Biochemist: The target is DNA ligase from Enterobacteriaceae: MEPIEQQLTELRTTLRHHEYLYHVMDAPEIPDAEYDRLMRELRELEAQRPDLITPDSPTQRVARRR

The starting nanobody, numbered sequentially, is: QVKLQESGGGLVQPGESLTLSCAVSVRLSSFQRLGWYRQAPGKQREMVASILLKTVTKYLDSVKGRFTVSRDNTKNTVKLQMNSLKPEDTAIYYCNAERFTDYDSYDYWGQGTQVTVSS

Predicted structure:
Amino acid sequence: MEPIEQQLTELRTTLRHHEYLYHVMDAPEIPDAEYDRLMRELRELEAQRPDLITPDSPTQRVARRR
Amino acid sequence: QVKLQESGGGLVQPGESLTLSCAVSVRLSSFQRLGWYRQAPGKQREMVASILLKTVTKYLDSVKGRFTVSRDNTKNTVKLQMNSLKPEDTAIYYCNAERFTDYDSYDYWGQGTQVTVSS
């Protein structure tokens, strides 16, 4: 596994976890600014390797109101 | 209480290497970001290297390829391997750790360790 694939997996897993905490549990564990920083990092890595973007990536979801 | 203690600084010649180490008094998994900053006299403190989460590393452009940041969860240490040192790398190097709660962020800093590369 390339290092970037490991980084993508970690960011996606972490972001999905925080989305669950926020939307399902109503119990966020990080500020919105940190969530946005993690999302920005994911977008940067995906821009470097567009071939590794997956349909279920947090960056590919349509934003919904809570 | 969280304590960070740097070690490994010193005086070296250009082209030599140093390894900085940062001992952390609590488990590294408590932090979302771990890293190293430096400050030279008369300059602003700048980020040198960081680890976001466990694997997402970033480096200052001028140190890319020469410096490597790593963490050892068993020893509760963060390390900075500095290769091919240049006089411009002369600075006080600080270990930094950041953690968040749902509403707050907390930054922790070591006291710093001097790295001097002779000109």

Structural biologist: The structures and binding effects here are model predictions, so experiments might show something different.

Biochemist: What comes of changing the nanobody's L to H at position 53, K to G at 54 and F to Y at 100?

Structural biologist: The predicted effect is strongly negative. Originally, L53 in CDR2 rests against the target's helical residues E10, L11, T14 and L38, K54 has a backbone hydrogen bond with E10, and F100 in CDR3 meets the target's P31 and E34. The variant cannot be placed reliably, and no single substitution can be blamed.

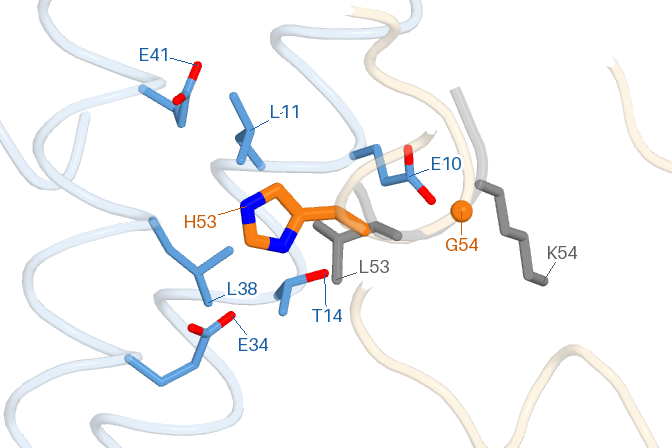
Substitutions L to H at 53 and K to G at 54, overlaid on the earlier pose near target E10 and L38, with old side chains gray, new ones orange and target residues blue. These views use one predicted model apiece and draw its polar contacts as dashes; the text counts only contacts that most of the models share.

Biochemist: What about D to S at position 102?

Structural biologist: That has a positive predicted effect and gives us a new working design. Both side chains lie against the target's E29, so serine probably helps by removing a negative charge beside another.

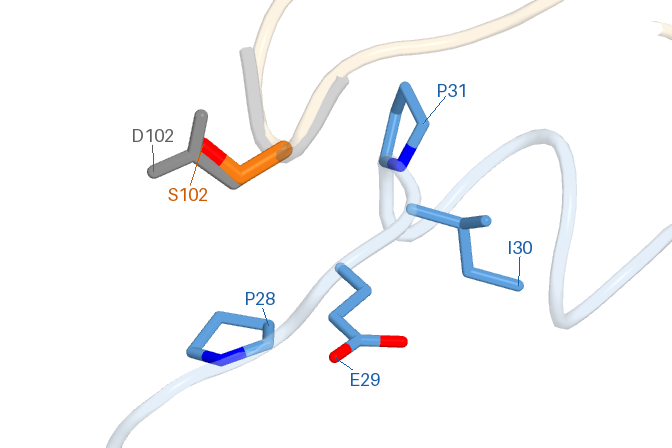
D to S at 102, beside target P28 through P31.

Biochemist: And R to H at position 33, T to I at 101 and Y to E at 103?

Structural biologist: The prediction is positive, and all three carry forward. R33 sat near the target's similarly charged R37, whereas H33 packs against it and hydrogen-bonds to target E34. I101 has no stable contact where threonine had marginal ones, and E103 meets target P28 where tyrosine grazed P31. The binder's S102 trades its E29 contact for a backbone-to-backbone hydrogen bond with target I30, which F100 now also touches. Reduced repulsion or a better-seated loop could explain the gain.

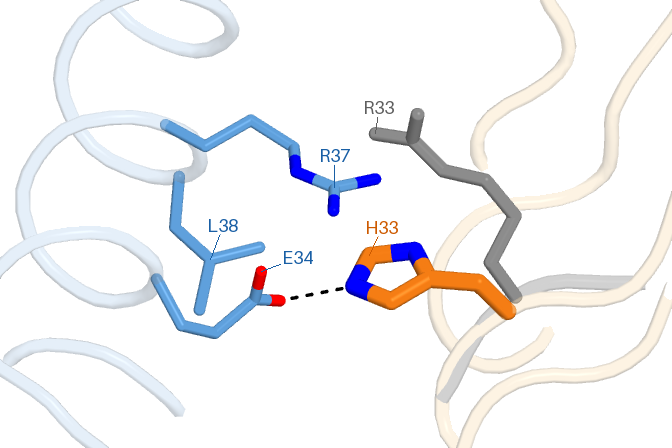
R to H at 33, with target E34, R37 and L38.

Biochemist: How about K to N at position 54, T to K at 55 and S to K at 102?

Structural biologist: Their predicted effect is sharply negative, leaving no dependable pose. In the working design, K54 and T55 both hydrogen-bond to target E10, T55 also engages Q6 and Q7, and S102 bonds to I30. A long lysine may not fit threonine's place against the helix.

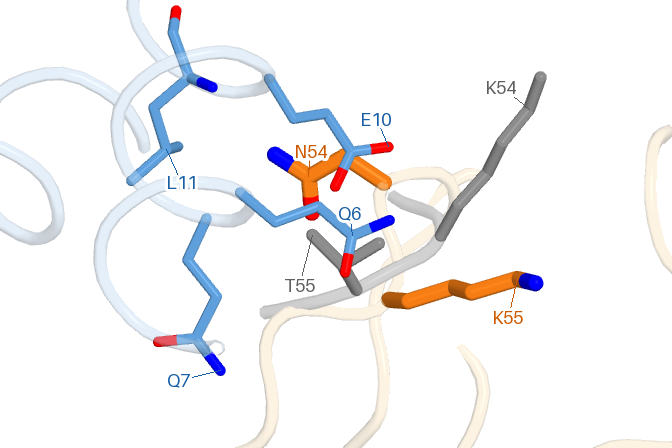
T to K at 55 and K to N at 54, overlaid near target Q7 and E10.

Biochemist: What follows from E to D at position 98, F to T at 100 and S to D at 102?

Structural biologist: A large negative effect is predicted. E98 had a salt bridge to target R37, and F100 covered target I30, P31 and E34. Shorter side chains might lose both interactions, while aspartate returns a charge near E29, but the variant's placement is uncertain.

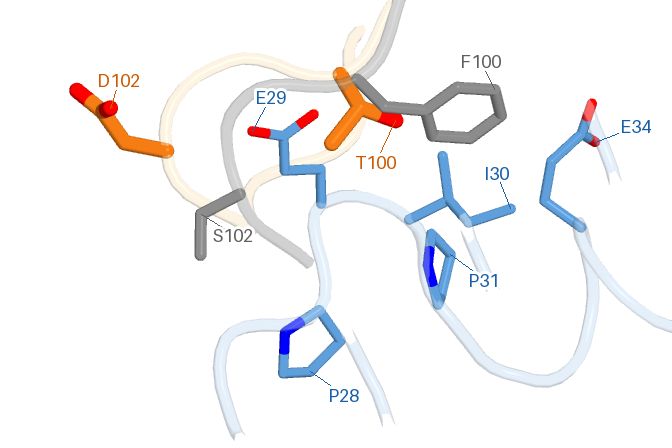
F to T at 100 and S to D at 102, overlaid near target E29, I30 and P31.

Biochemist: Suppose we take L to Q at position 52, L to Y at 53 and V to T at 56?

Structural biologist: The predicted effect is very negative, with no convincing complex. L52 lay against target E41, L53 against E10, T14 and L38, and V56 against Q7 and L11. Each replacement adds a polar group, which may be costly to bury against these helices.

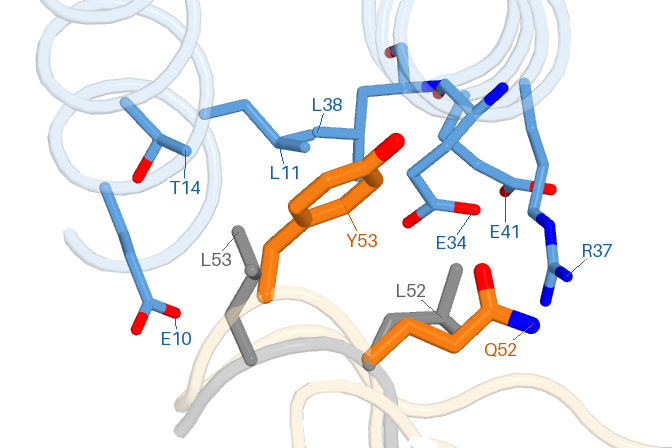
L to Y at 53 and L to Q at 52, overlaid near target T14, L38 and E41.

Biochemist: And H to R at position 33, K to S at 58 and E to Y at 103?

Structural biologist: This round is predicted to be strongly negative. K58 formed salt bridges with target E41 and E44, but serine hardly reaches E41. R33 again faces the target's R37, and the binder's F100 and S102 lose their hold on I30. Y103 spreads from target P28 onto I30 and P31, apparently without compensating.

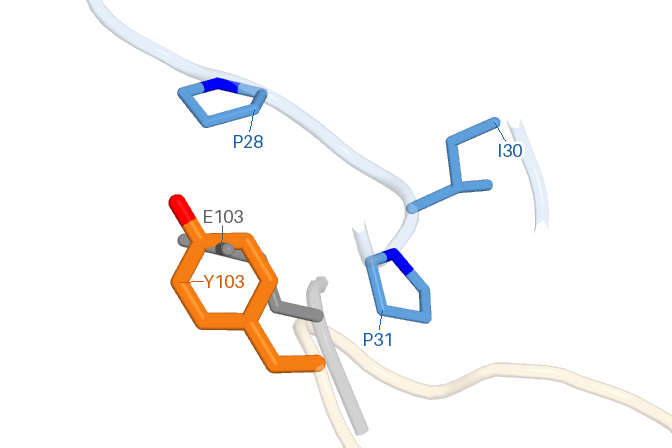
E to Y at 103, with target P28, I30 and P31.

Biochemist: What does L to H at position 53 do alone?

Structural biologist: Its predicted effect is heavily negative, enough to leave the nanobody without a reliable pose. The target patch around T14 and L38 seems to suit leucine's nonpolar, branched shape better than a polar ring.

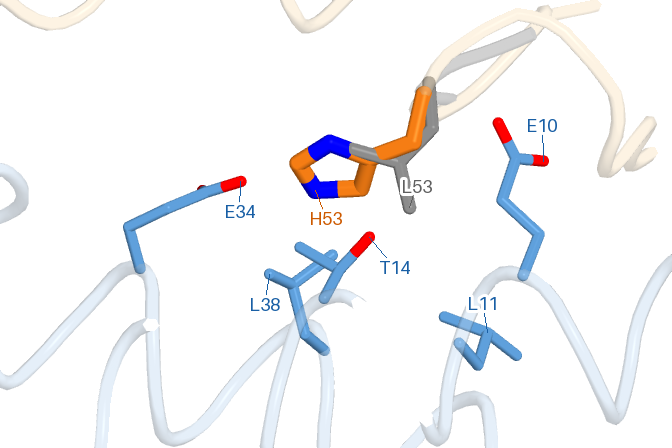
L to H at 53, overlaid near target E10, T14 and L38.

Biochemist: How do L to V at position 53, T to S at 55 and E to D at 103 fare?

Structural biologist: The prediction is strongly negative. Each side chain loses a carbon, which could loosen L53's contact with target L38, T55's with Q6 and E10, or E103's with P28. Without a trustworthy structure, I cannot say which matters.

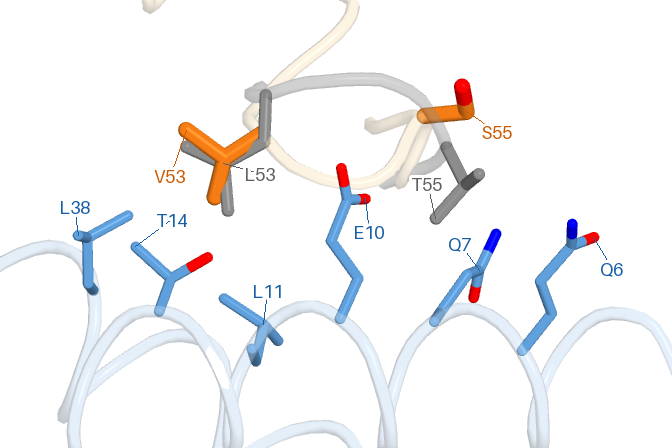
L to V at 53 and T to S at 55, overlaid near target Q6, E10 and L38.

Biochemist: What about L to F at position 53, T to I at 55 and E to K at 98?

Structural biologist: Together they have a large negative predicted effect, and no clear pose emerges. Phenylalanine may crowd leucine's site, isoleucine lacks threonine's hydroxyl for bonding to target E10, and lysine reverses the charge that paired with target R37.

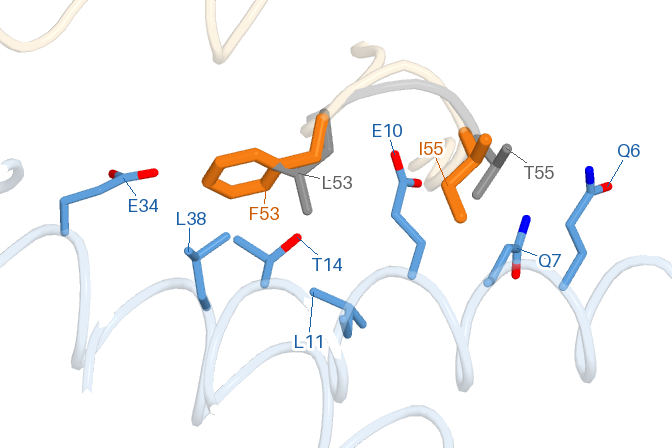
L to F at 53 and T to I at 55, overlaid near target E10, T14 and L38.

Biochemist: And V to L at position 56, F to I at 100 and S to D at 102?

Structural biologist: The computed effect is very negative, with the new contacts unresolved. V56 fitted against target Q7 and L11, and F100 against I30, P31 and E34. Both positions stay hydrophobic, so shape may matter, although the aspartate could also be responsible.

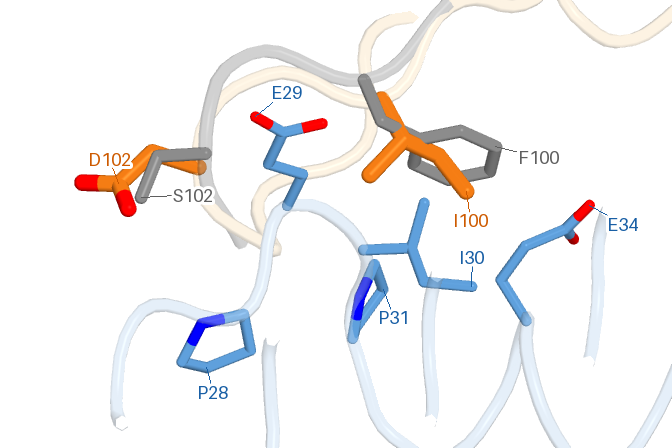
F to I at 100 and S to D at 102, overlaid near target I30, P31 and E34.

Biochemist: What happens with V to P at position 56, S to G at 102 and E to V at 103?

Structural biologist: The predicted effect is steeply negative. The old residues touched target Q7 and L11, I30, and P28, respectively. Proline restricts a backbone and glycine loosens it, so both loops might change shape, but there is no credible pose to check.

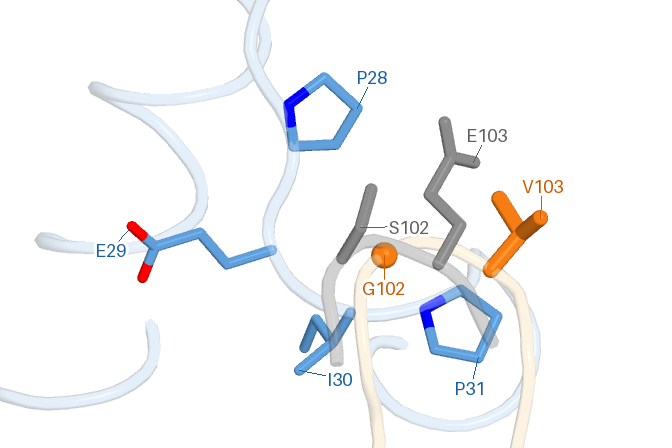
E to V at 103 and S to G at 102, overlaid near target P28 through P31.

Biochemist: And just K to E at position 58?

Structural biologist: That is strongly negative in the prediction, and the complex becomes ill-defined. Lysine paired with the target's E41 and E44, so glutamate presumably turns attraction into repulsion.

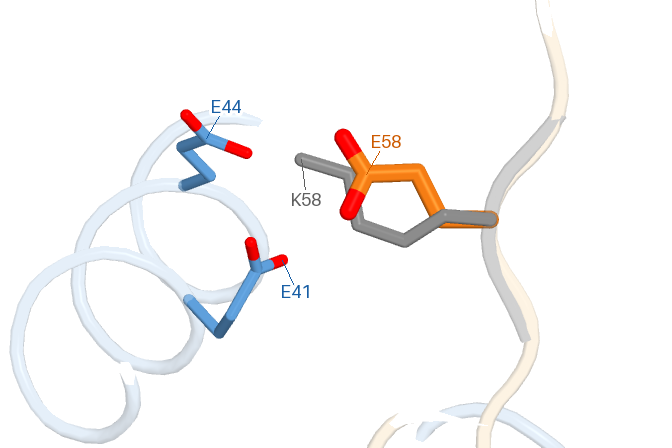
K to E at 58, overlaid near target E41 and E44.

Biochemist: How about H to K at position 33, K to Q at 54 and S to R at 102?

Structural biologist: The predicted effect is positive, and all three enter the working design. Q54 keeps the packing and backbone hydrogen bond with target E10. K33 gives up histidine's bond to target E34 and sits near the positive R37, while R102 loses the backbone bond and only brushes target E29 and I30. However, the binder's Q32 now packs against and hydrogen-bonds to E34, and its L52 reaches R37. Those gains may outweigh the losses, though the contacts don't fully explain the result.

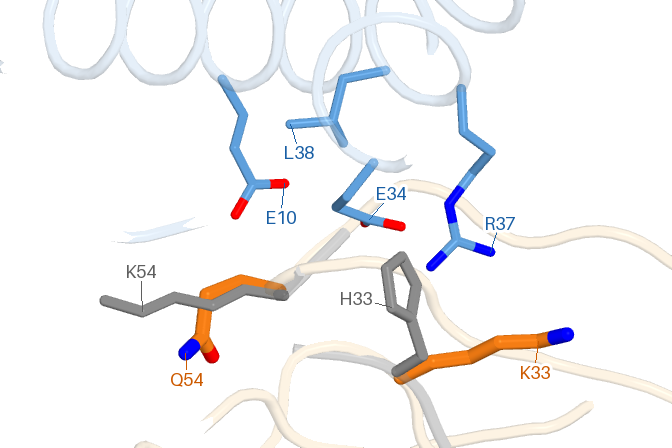
H to K at 33 and K to Q at 54, with target E10, E34 and R37.

Biochemist: What does E to D at position 98 do by itself?

Structural biologist: It has a large negative predicted effect, with no secure placement. Glutamate bridged to target R37 despite lying near the target's acidic E34. Aspartate keeps the charge but is shorter, which suggests that reach matters.

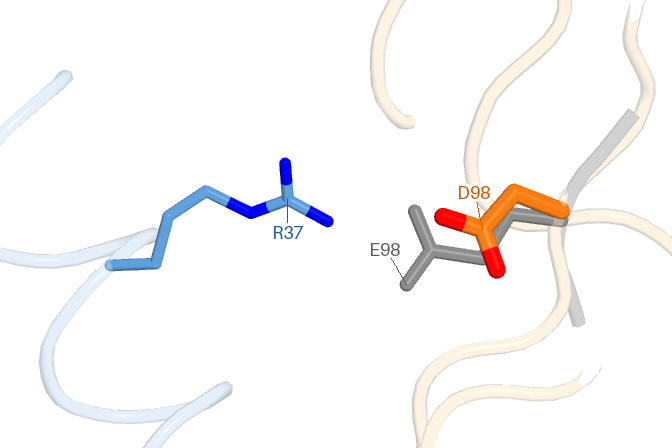
E to D at 98, overlaid near target R37.

Biochemist: And K to Y at positions 33 and 58, with E to Y at 103?

Structural biologist: The prediction comes out sharply negative, and the pose is unresolved. K33 was near target R37, and E103 only skimmed target P28, I30, P31 and R66. Losing K58's salt bridges is a plausible cause, though this round doesn't isolate it.

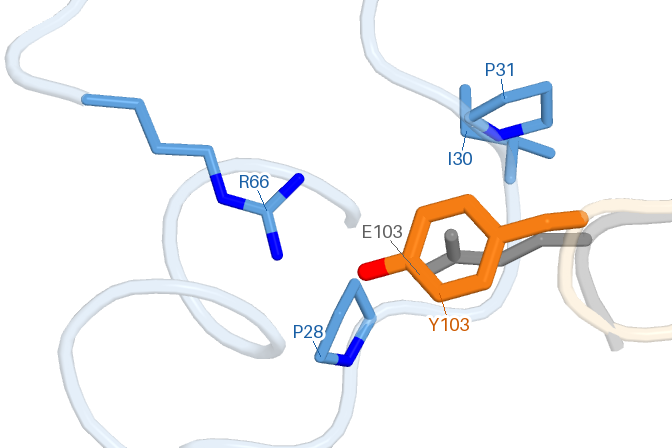
E to Y at 103, overlaid near target P28, I30, P31 and R66.

Biochemist: What about L to I at position 53, Q to T at 54 and V to T at 56?

Structural biologist: A strongly negative effect is predicted, without a reliable complex. The old residues lined the target helix from Q7 to T14, with L53 also reaching L38. Branching nearer the backbone at 53 and 54, or polarity at 56, may spoil that fit.

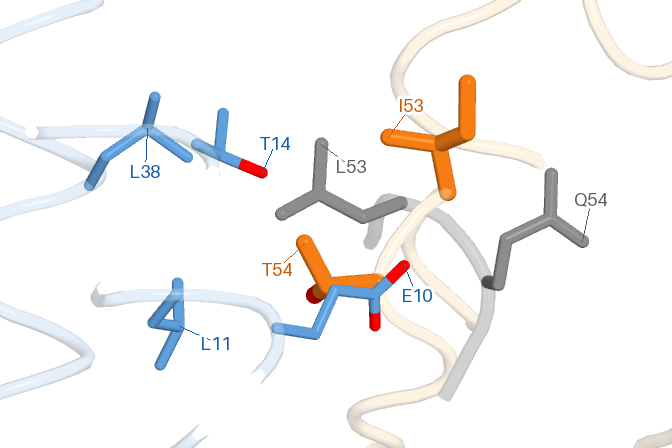
L to I at 53 and Q to T at 54, overlaid near target E10, L11, T14 and L38.

Biochemist: And T to N at position 55?

Structural biologist: Its predicted effect is very negative, and no firm pose remains. Threonine had backbone hydrogen bonds with target Q7 and E10, plus packing and another hydrogen bond to E10. Asparagine is also polar, so threonine's particular geometry probably counts.

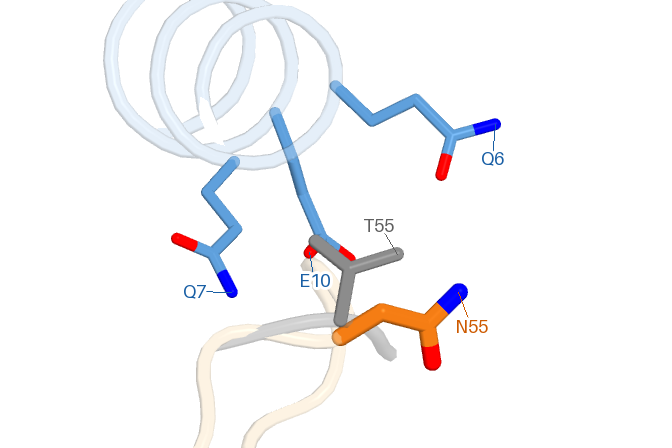
T to N at 55, overlaid near target Q6, Q7 and E10.

Biochemist: Which design comes out best overall?

Structural biologist: The working design carrying K33, Q54, I101, R102 and E103 is predicted to be far better than the start, with moderate confidence in its interface: QVKLQESGGGLVQPGESLTLSCAVSVRLSSFQKLGWYRQAPGKQREMVASILLQTVTKYLDSVKGRFTVSRDNTKNTVKLQMNSLKPEDTAIYYCNAERFIREDSYDYWGQGTQVTVSS

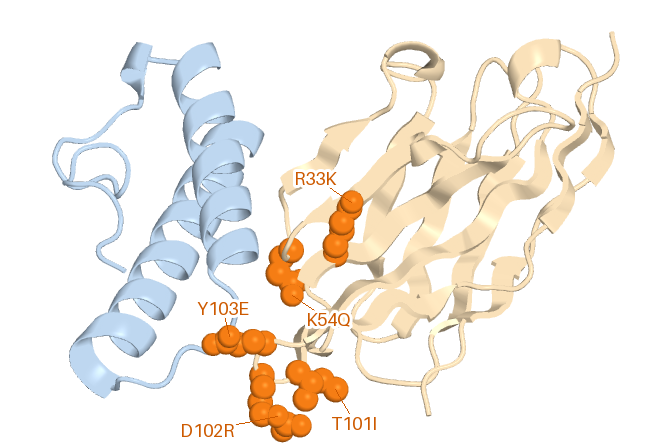
The final complex, with the target pale blue, the binder pale orange and side chains differing from the start as orange spheres.

Biochemist: So what does this target want from a binder?

Structural biologist: The predictions favor a closely fitted CDR2 and well-placed charges. Single substitutions support leucine at 53 against the target's L11, T14 and L38, threonine at 55 bonding to its E10, lysine at 58 pairing with its E41 and E44, and glutamate at 98 reaching its R37. The binder's nonpolar L52, V56 and F100 also look worth keeping, though they change only in combinations, and Q32 adds a hydrogen bond to target E34. Binder positions 33, 54 and 101 to 103 allow some variety. The predictions disfavor an acidic residue at 58 or 102, histidine at 53, and even mild-looking swaps to asparagine at 55 or aspartate at 98.